Target, the Lsr2 protein from Actinomycetes: MAQKVTVSLVDDLDGGQADETVDFALDGVSYQIDLSNENATELREALSSFLSSARRAGGRKKPGPKAGSSRSTSGPTSADREQNQAIREWARKRGLKVSDRGRIPADIVDQYHKAH

Starting design, a 71-residue minibinder: SPYEERAMATLIARFIIELAKAKSIEEARRIYRRFLREVRRRLSPENAREAERIARDFYIMKVRKLIERAQ

A model of the two together, with the target as the first chain:
Amino acid sequence: MAQKVTVSLVDDLDGGQADETVDFALDGVSYQIDLSNENATELREALSSFLSSARRAGGRKKPGPKAGSSRSTSGPTSADREQNQAIREWARKRGLKVSDRGRIPADIVDQYHKAH
Amino acid sequence: SPYEERAMATLIARFIIELAKAKSIEEARRIYRRFLREVRRRLSPENAREAERIARDFYIMKVRKLIERAQ
């Protein structure tokens, strides 16, 4: 009597059948996730949309003497710091509670962007 | 732990996919808050802080992009 053994990957997002394993890394930490072709495509497209934004943010000539690795090493930190400072100052003028350091509540970020 | 790392990868991937599809700041905020609840519930404090750092950067990029598109 023949025995048939079938091995199938389970999609980590929805529990359905996975078709591939996708590798990605963030800040030097690697992740693996098993996904259907549809979900793998969605993940890759989502990442691409954010990569395009990051590329646009570093699109000015960053190799100058000051840049010192403008992509992931220094650029986002400076721009994020300035934006966060502006959000905190705006929030304080409106009487909203916001710390001088750490996270800005997403609620406050949302209100800032609606006013601007 | 290997189980926690897989959970972290799953939560991050779902967040990125959902966030990319968000069409309003209100929707993006709901996705972000759901993610924060899940990582705090399912991950160690150390892994939750790392996941939160990652998510905050994506959230801010997305909100900025939504505002630029509205103009």

The site centred on a target helix carrying E42, L43, A46, L47 and F50, beside strands bearing L26, Y31 and D34 and a loop containing D12 and L13. The binder's first helix ran across this surface, while its third helix met the target around L26 and F50. Every structure and every effect on binding described here was predicted by computation, not measured.

## Round 1: A20→S

Binder A20, in the first helix, lay against target A46 and F50. Changing it to serine made no appreciable difference to predicted binding, and the starting design remained the running best. Serine touched the same residues, probably because it is only a little larger than alanine.

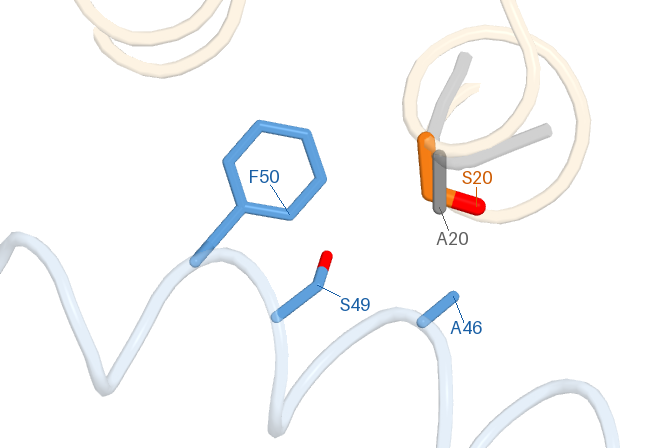
A20→S beside target A46, S49 and F50, with the old side chain in gray, the new one in orange and target residues in blue. Dashes in these pictures mark polar contacts in a single prediction; only those that persist from model to model count as bonds in the text.

## Round 2: M8→E

Binder M8, early in the first helix, rested on target Y31. Glutamate here was predicted to strengthen binding, and this design became the running best.

E8 still lay against Y31 and now hydrogen-bonded to it. Binder I12 also reached target F24, and binder E50 and I54 reached target V29. Glutamate plausibly suited the tyrosine because its methylene groups can lean on the ring while its carboxylate accepts a hydrogen bond.

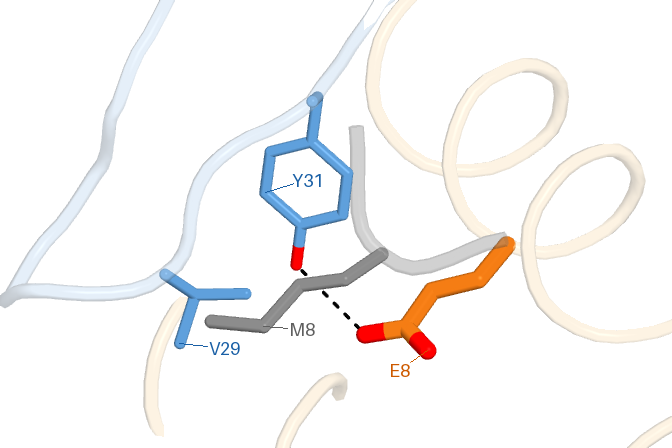
M8→E with target V29 and Y31.

## Round 3: A20→S

Serine was tried again in place of binder A20, which contacted target A46 and F50, this time with E8 present. The modelled interaction stayed about as strong, and the mutation was not kept. S20 preserved the alanine's contacts, and binder K21 settled against target E42. The added hydroxyl seemed to be accommodated without contributing much.

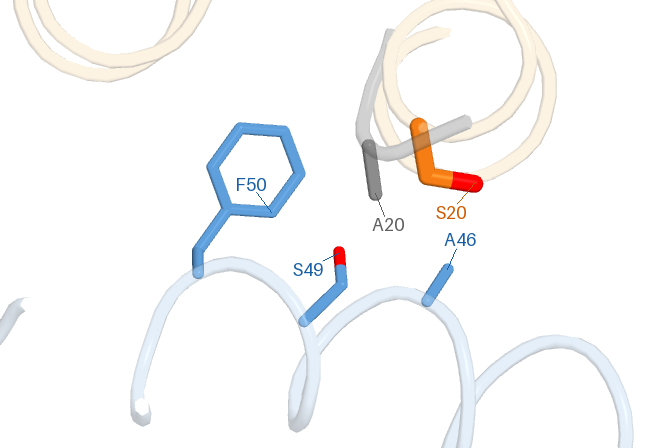
A20→S near target A46, S49 and F50.

## Round 4: I25→E

Binder I25, in the second helix, touched target H113, away from the central helix. With glutamate in its place, the design was about as likely to bind, by the model, and the running best stood. E25 had no consistent partner on the target, while binder K21 again leaned on target E42. The hydrophobic contact with H113 was apparently dispensable.

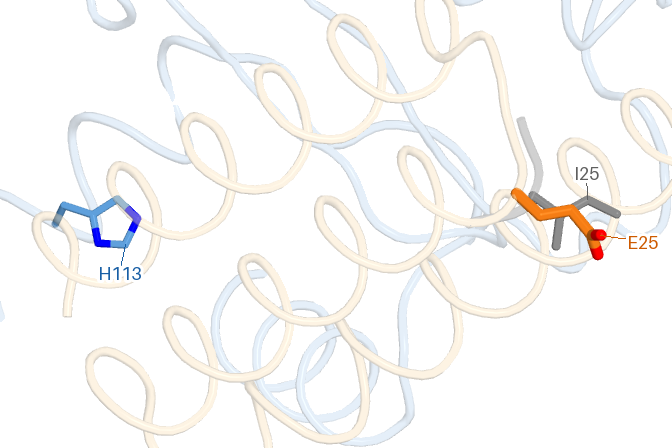
I25→E and target H113.

## Round 5: L19→D

Binder L19 was among the first-helix residues covering target F50. Its replacement by aspartate was predicted to weaken binding and was discarded.

D19 made no lasting contact with the target, and the loss spread to its neighbours. Binder A20 left F50, and binder I16 left target A46 and F50 while picking up L43. A short, charged side chain is a poor substitute for leucine beside an aromatic ring, and it probably loosened the whole hydrophobic cluster.

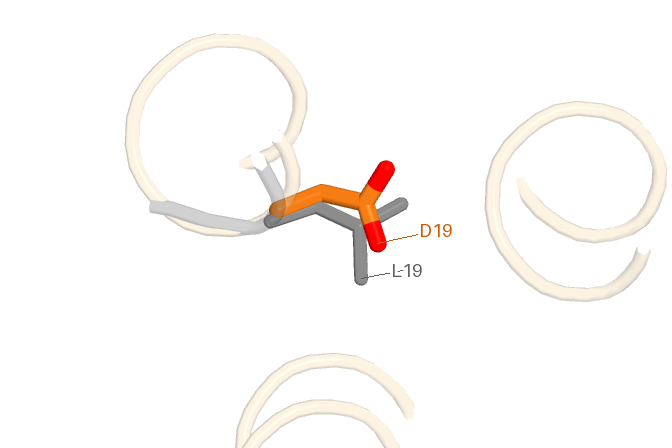
L19→D with the old binder laid onto the new pose and no target residue near enough to draw.

## Round 6: T10→H and I60→M

Binder T10, in the first helix, only grazed target D12, L13 and I33, while binder I60, in the third, contacted target A106. With histidine and methionine at these respective positions, the modelled interaction got weaker, and neither was carried forward.

H10 lay against D12 and hydrogen-bonded to its backbone, but M60 found no stable contact. The binder moved on the target, and its R14 no longer nestled against target L13, although its K21 met target E42. The losses may have outweighed the new hydrogen bond, but the two mutations' effects could not be separated.

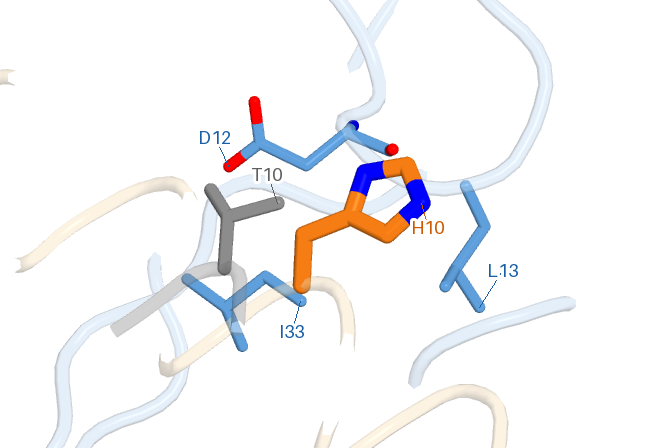
T10→H with target D12, L13 and I33.

## Round 7: I16→Y and F58→Y

Binder I16 contacted target A46, L47 and F50, and binder F58 met L26, L47 and F50 from the third helix. Both became tyrosine. The resulting design was less likely to bind, by the model, so the running best was retained.

Y16 reached L26, L47 and F50, whereas Y58 kept only F50. In the altered pose, binder L19, A20 and K62 all came away from F50, though binder K65 gained a hydrogen bond to target S49. Extra bulk and hydroxyl groups may have crowded this nonpolar patch, but neither tyrosine was tested alone.

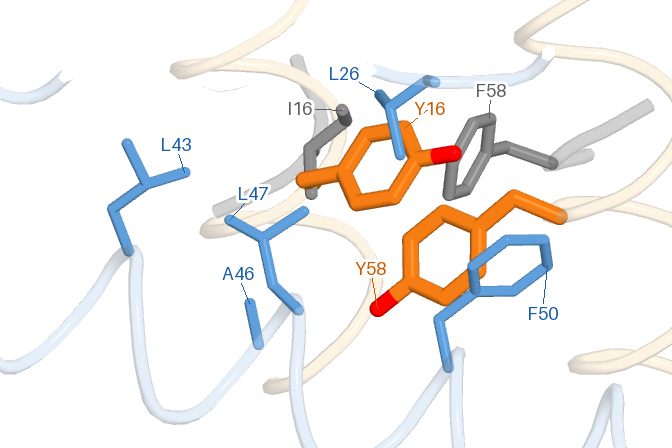
I16→Y and F58→Y among target L26, L43, A46, L47 and F50.

## Round 8: R64→Q

Binder R64, in the third helix, had no regular contact with the target. Predicted binding was essentially unchanged by glutamine, which was not adopted. Q64 was equally unengaged, suggesting that the positive charge here mattered little.

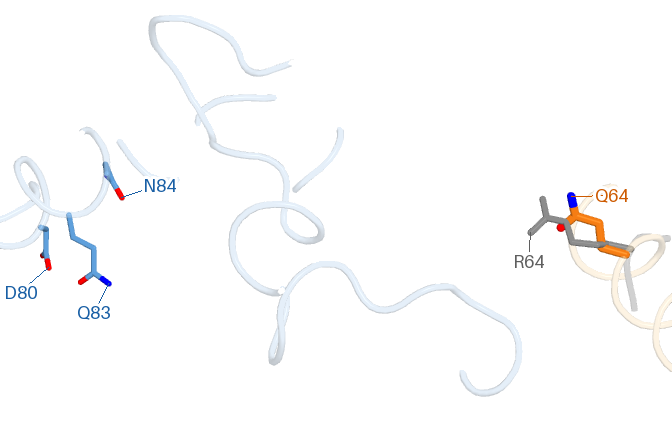
R64→Q with target D80, Q83 and N84.

## Round 9: K65→M

Binder K65, late in the third helix, hydrogen-bonded to the backbone of target S49. Methionine made the modelled interaction stronger and joined E8 in the running best.

The binder repositioned, and M65 lay against target F50 and S53 in place of the hydrogen bond. Methionine offers much of lysine's reach without a charge that prefers water, so it likely extended the nonpolar cover around F50.

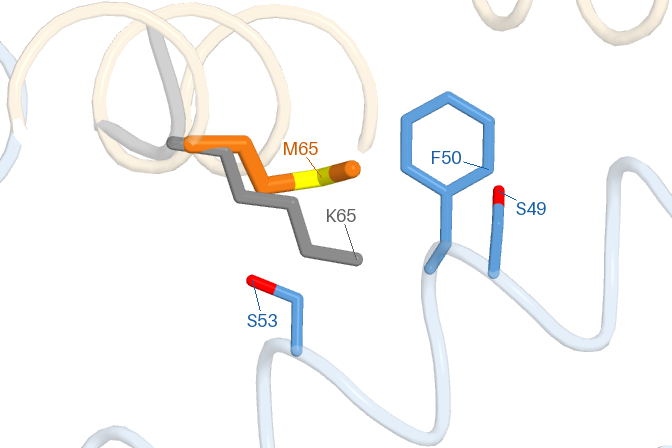
K65→M with target S49, F50 and S53, the old binder laid onto the new pose.

## Round 10: I12→V

Binder I12, in the first helix, touched target F24 and Y31. Shortening it to valine left the predicted strength of binding about where it was, and isoleucine stayed. The pose adjusted, with V12 holding Y31 but no longer reaching F24. That longer reach seemed to add little.

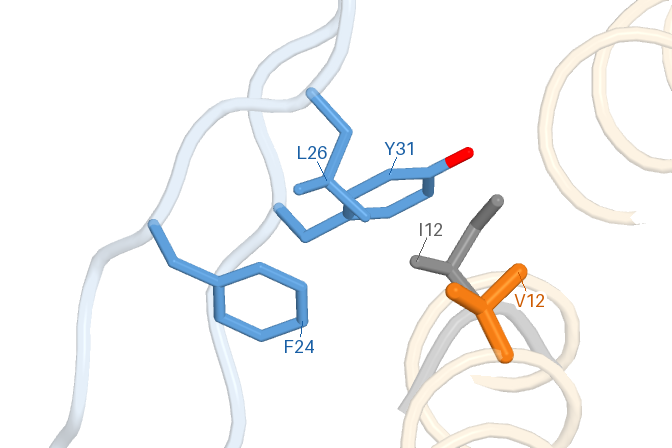
I12→V with target F24, L26 and Y31.

## Round 11: A9→R and R29→T

Binder A9 sat against target Y31, whereas binder R29, in the second helix, had no persistent target contact. Arginine at 9 together with threonine at 29 was predicted to weaken binding greatly, and both were dropped.

R9 left Y31 and formed a salt bridge with target D12, while T29 remained out of contact. The binder sat differently, bringing its T10 onto D12 with a hydrogen bond to the backbone, and its A13 onto target L13. Binder R6, however, lost its contact with D12 and its salt bridges to D12 and D34. The new arginine may have been too large for the space beside Y31 and displaced R6, though an effect of T29 could not be excluded.

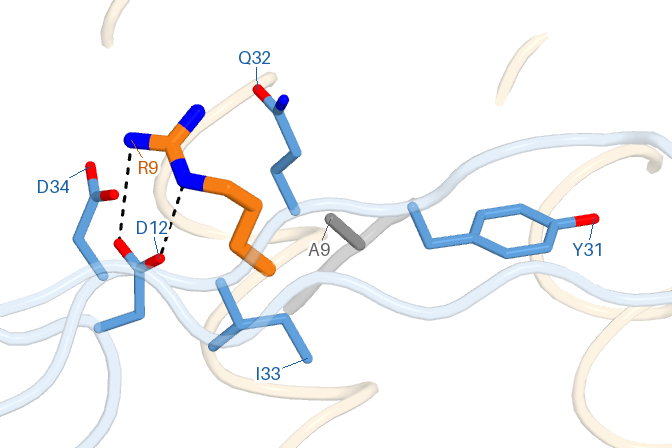
A9→R with target D12, Y31, Q32, I33 and D34.

## Round 12: T10→I

Binder T10, with its glancing approach to target D12, L13 and I33, was now changed alone, to isoleucine. By the model, this design was more likely to bind, and it became the running best.

With some movement of the binder, I10 came to rest against D12. Isoleucine is larger than threonine and better suited to a helix, so it may have filled a gap while steadying the binder. Histidine had also reached D12 in round 6, but its pairing with M60 prevented a direct comparison.

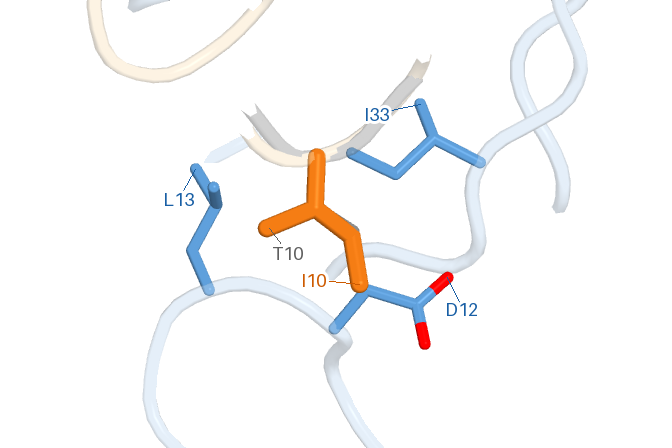
T10→I with target D12, L13 and I33, the old binder laid onto the new pose.

## Round 13: E46→R

Binder E46, in the third helix, did not engage the target consistently. Reversing its charge with arginine neither strengthened nor weakened predicted binding to any clear degree, and the running best was unchanged. The pose moved, but R46 found no partner either, probably lying too far from the target for its charge to matter.

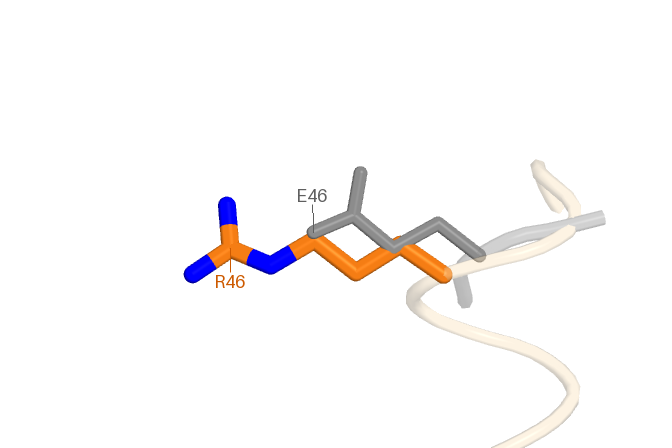
E46→R, with no target residue close enough to be drawn.

## Round 14: E50→Q

Binder E50, in the third helix, lay against target V29. The glutamine variant was modelled to bind about equally well and was set aside. Q50 kept the V29 contact, which presumably relied on shape more than charge. A salt bridge between binder R53 and target D27 disappeared without evident cost.

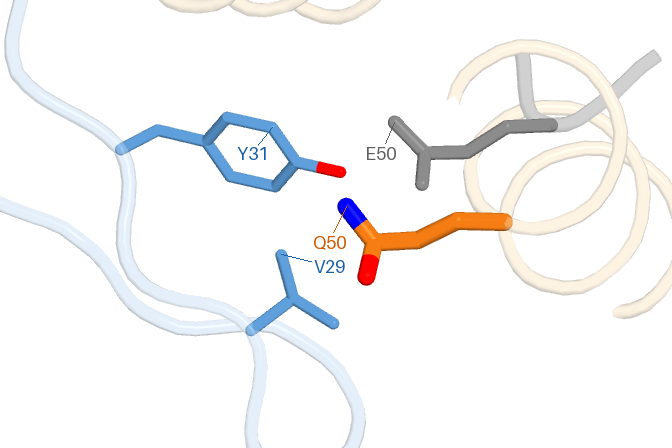
E50→Q with target V29 and Y31.

## Round 15: E4→A and A20→S

Binder E4, in the loop before the first helix, had no settled target contact, and binder A20 touched target A46 and F50. Alanine at 4 and serine at 20 were together predicted to strengthen binding, and both entered the running best.

A4 lay against target Y31 and made a backbone-to-backbone hydrogen bond with target S30. Next to it, binder Y3 gained contacts with target D23 and S30, including a hydrogen bond to D23. S20 kept the alanine's partners, while binder I12 lost target F24 and binder R53 lost its salt bridge to target D27.

A small, uncharged residue at 4 may have let the binder's N-terminus settle along the target strands. That reading agreed with serine's neutrality in earlier designs, but E4→A was never tested alone, so the gain could be assigned only to the pair.

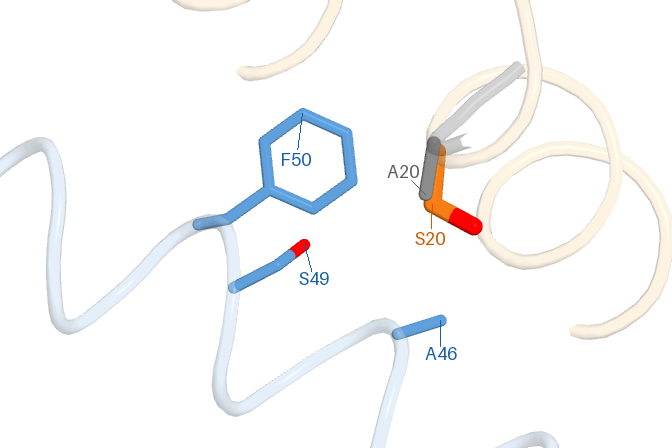
A20→S alongside target A46, S49 and F50.

## Round 16: S20→D

Binder S20, still against target A46 and F50, was changed to aspartate. The modelled interaction held roughly steady, and serine was retained. D20 touched the same residues. Unlike neighbouring position 19, this one tolerated a carboxylate, perhaps because it lay at the rim of the patch where water could reach the charge.

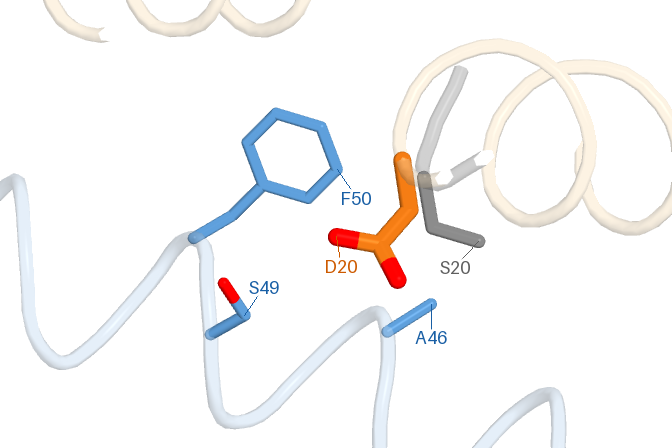
S20→D with target A46, S49 and F50.

## Round 17: R14→K

Binder R14, in the first helix, hydrogen-bonded to the backbone of target L13. Lysine left the design about as likely to bind, by the model, and was not taken forward. K14 merely brushed L13, so the arginine's hydrogen bond appeared to be inessential.

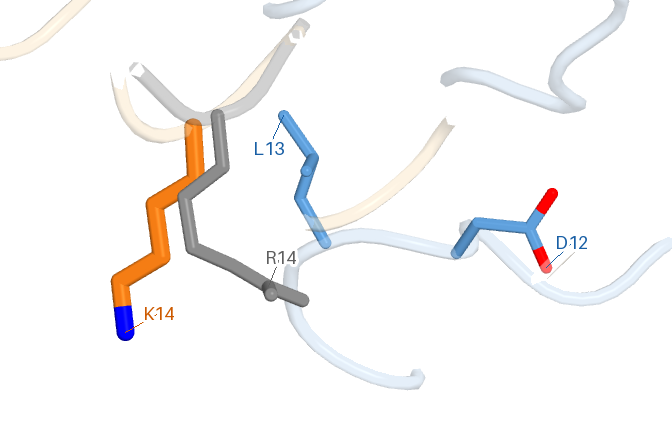
R14→K with target D12 and L13.

## Round 18: F58→V

Binder F58 contacted target L26, L47 and F50. Substituting the much smaller valine had little effect on predicted binding, and the running best stood. V58 kept only F50, while binder I12 regained target F24. That may have offered some compensation, but the contacts did not fully explain why so much lost bulk was tolerated.

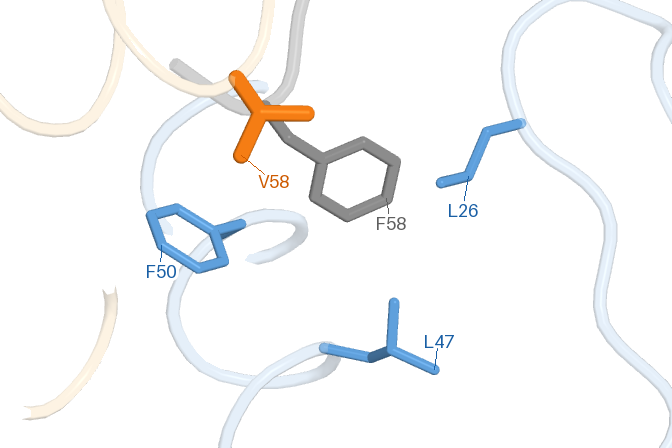
F58→V with target L26, L47 and F50.

## The final design

The best design overall came from round 15 and carried E4→A, M8→E, T10→I, A20→S and K65→M. By the model, it was far more likely to bind than the starting design, and its interface was predicted with confidence.

Final sequence: SPYAERAEAILIARFIIELSKAKSIEEARRIYRRFLREVRRRLSPENAREAERIARDFYIMKVRMLIERAQ

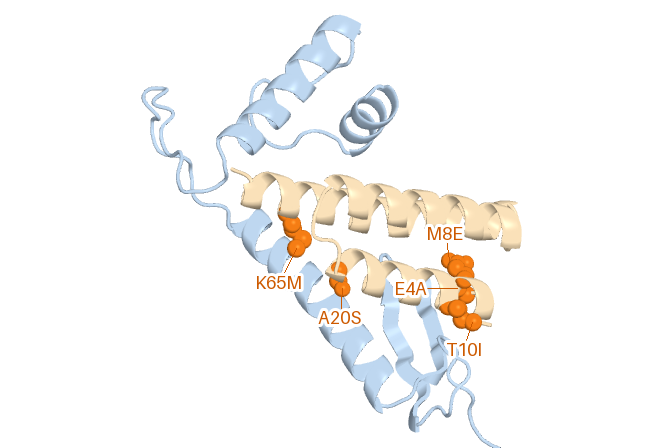
The whole final complex, with the target in pale blue, the binder in pale orange and side chains that differ from the start as orange spheres.

## What this target wants

The predictions favored nonpolar cover over target F50 and the adjoining L43, A46 and L47. Binder A13, I16, I17, L19, F58 and M61 supplied it, and methionine was preferred to lysine at 65. Within this cluster, position 58 tolerated valine, and position 20 accepted alanine, serine or aspartate.

Around target Y31, the predictions favored glutamate at binder position 8, able both to lean on the tyrosine and to hydrogen-bond to it, with alanine at 9 and isoleucine or valine at 12. The best design also laid Y3 and A4 along the target strands, with a backbone hydrogen bond to S30. At target D12, isoleucine was preferred to threonine at binder position 10. Binder R6 paired with target D12 and D34, and binder K21 with target E42, although neither was mutated to test its worth.

The changes to avoid, by the model, were aspartate at binder position 19 and the combinations Y16 with Y58, H10 with M60, and above all R9 with T29. Each of those combinations gained a polar contact while disturbing established ones. Mutations tried at binder positions 14, 25, 46, 50 and 64 made little predicted difference, leaving the surfaces around target F50, Y31 and D12 as the places where the predictions most rewarded a good fit.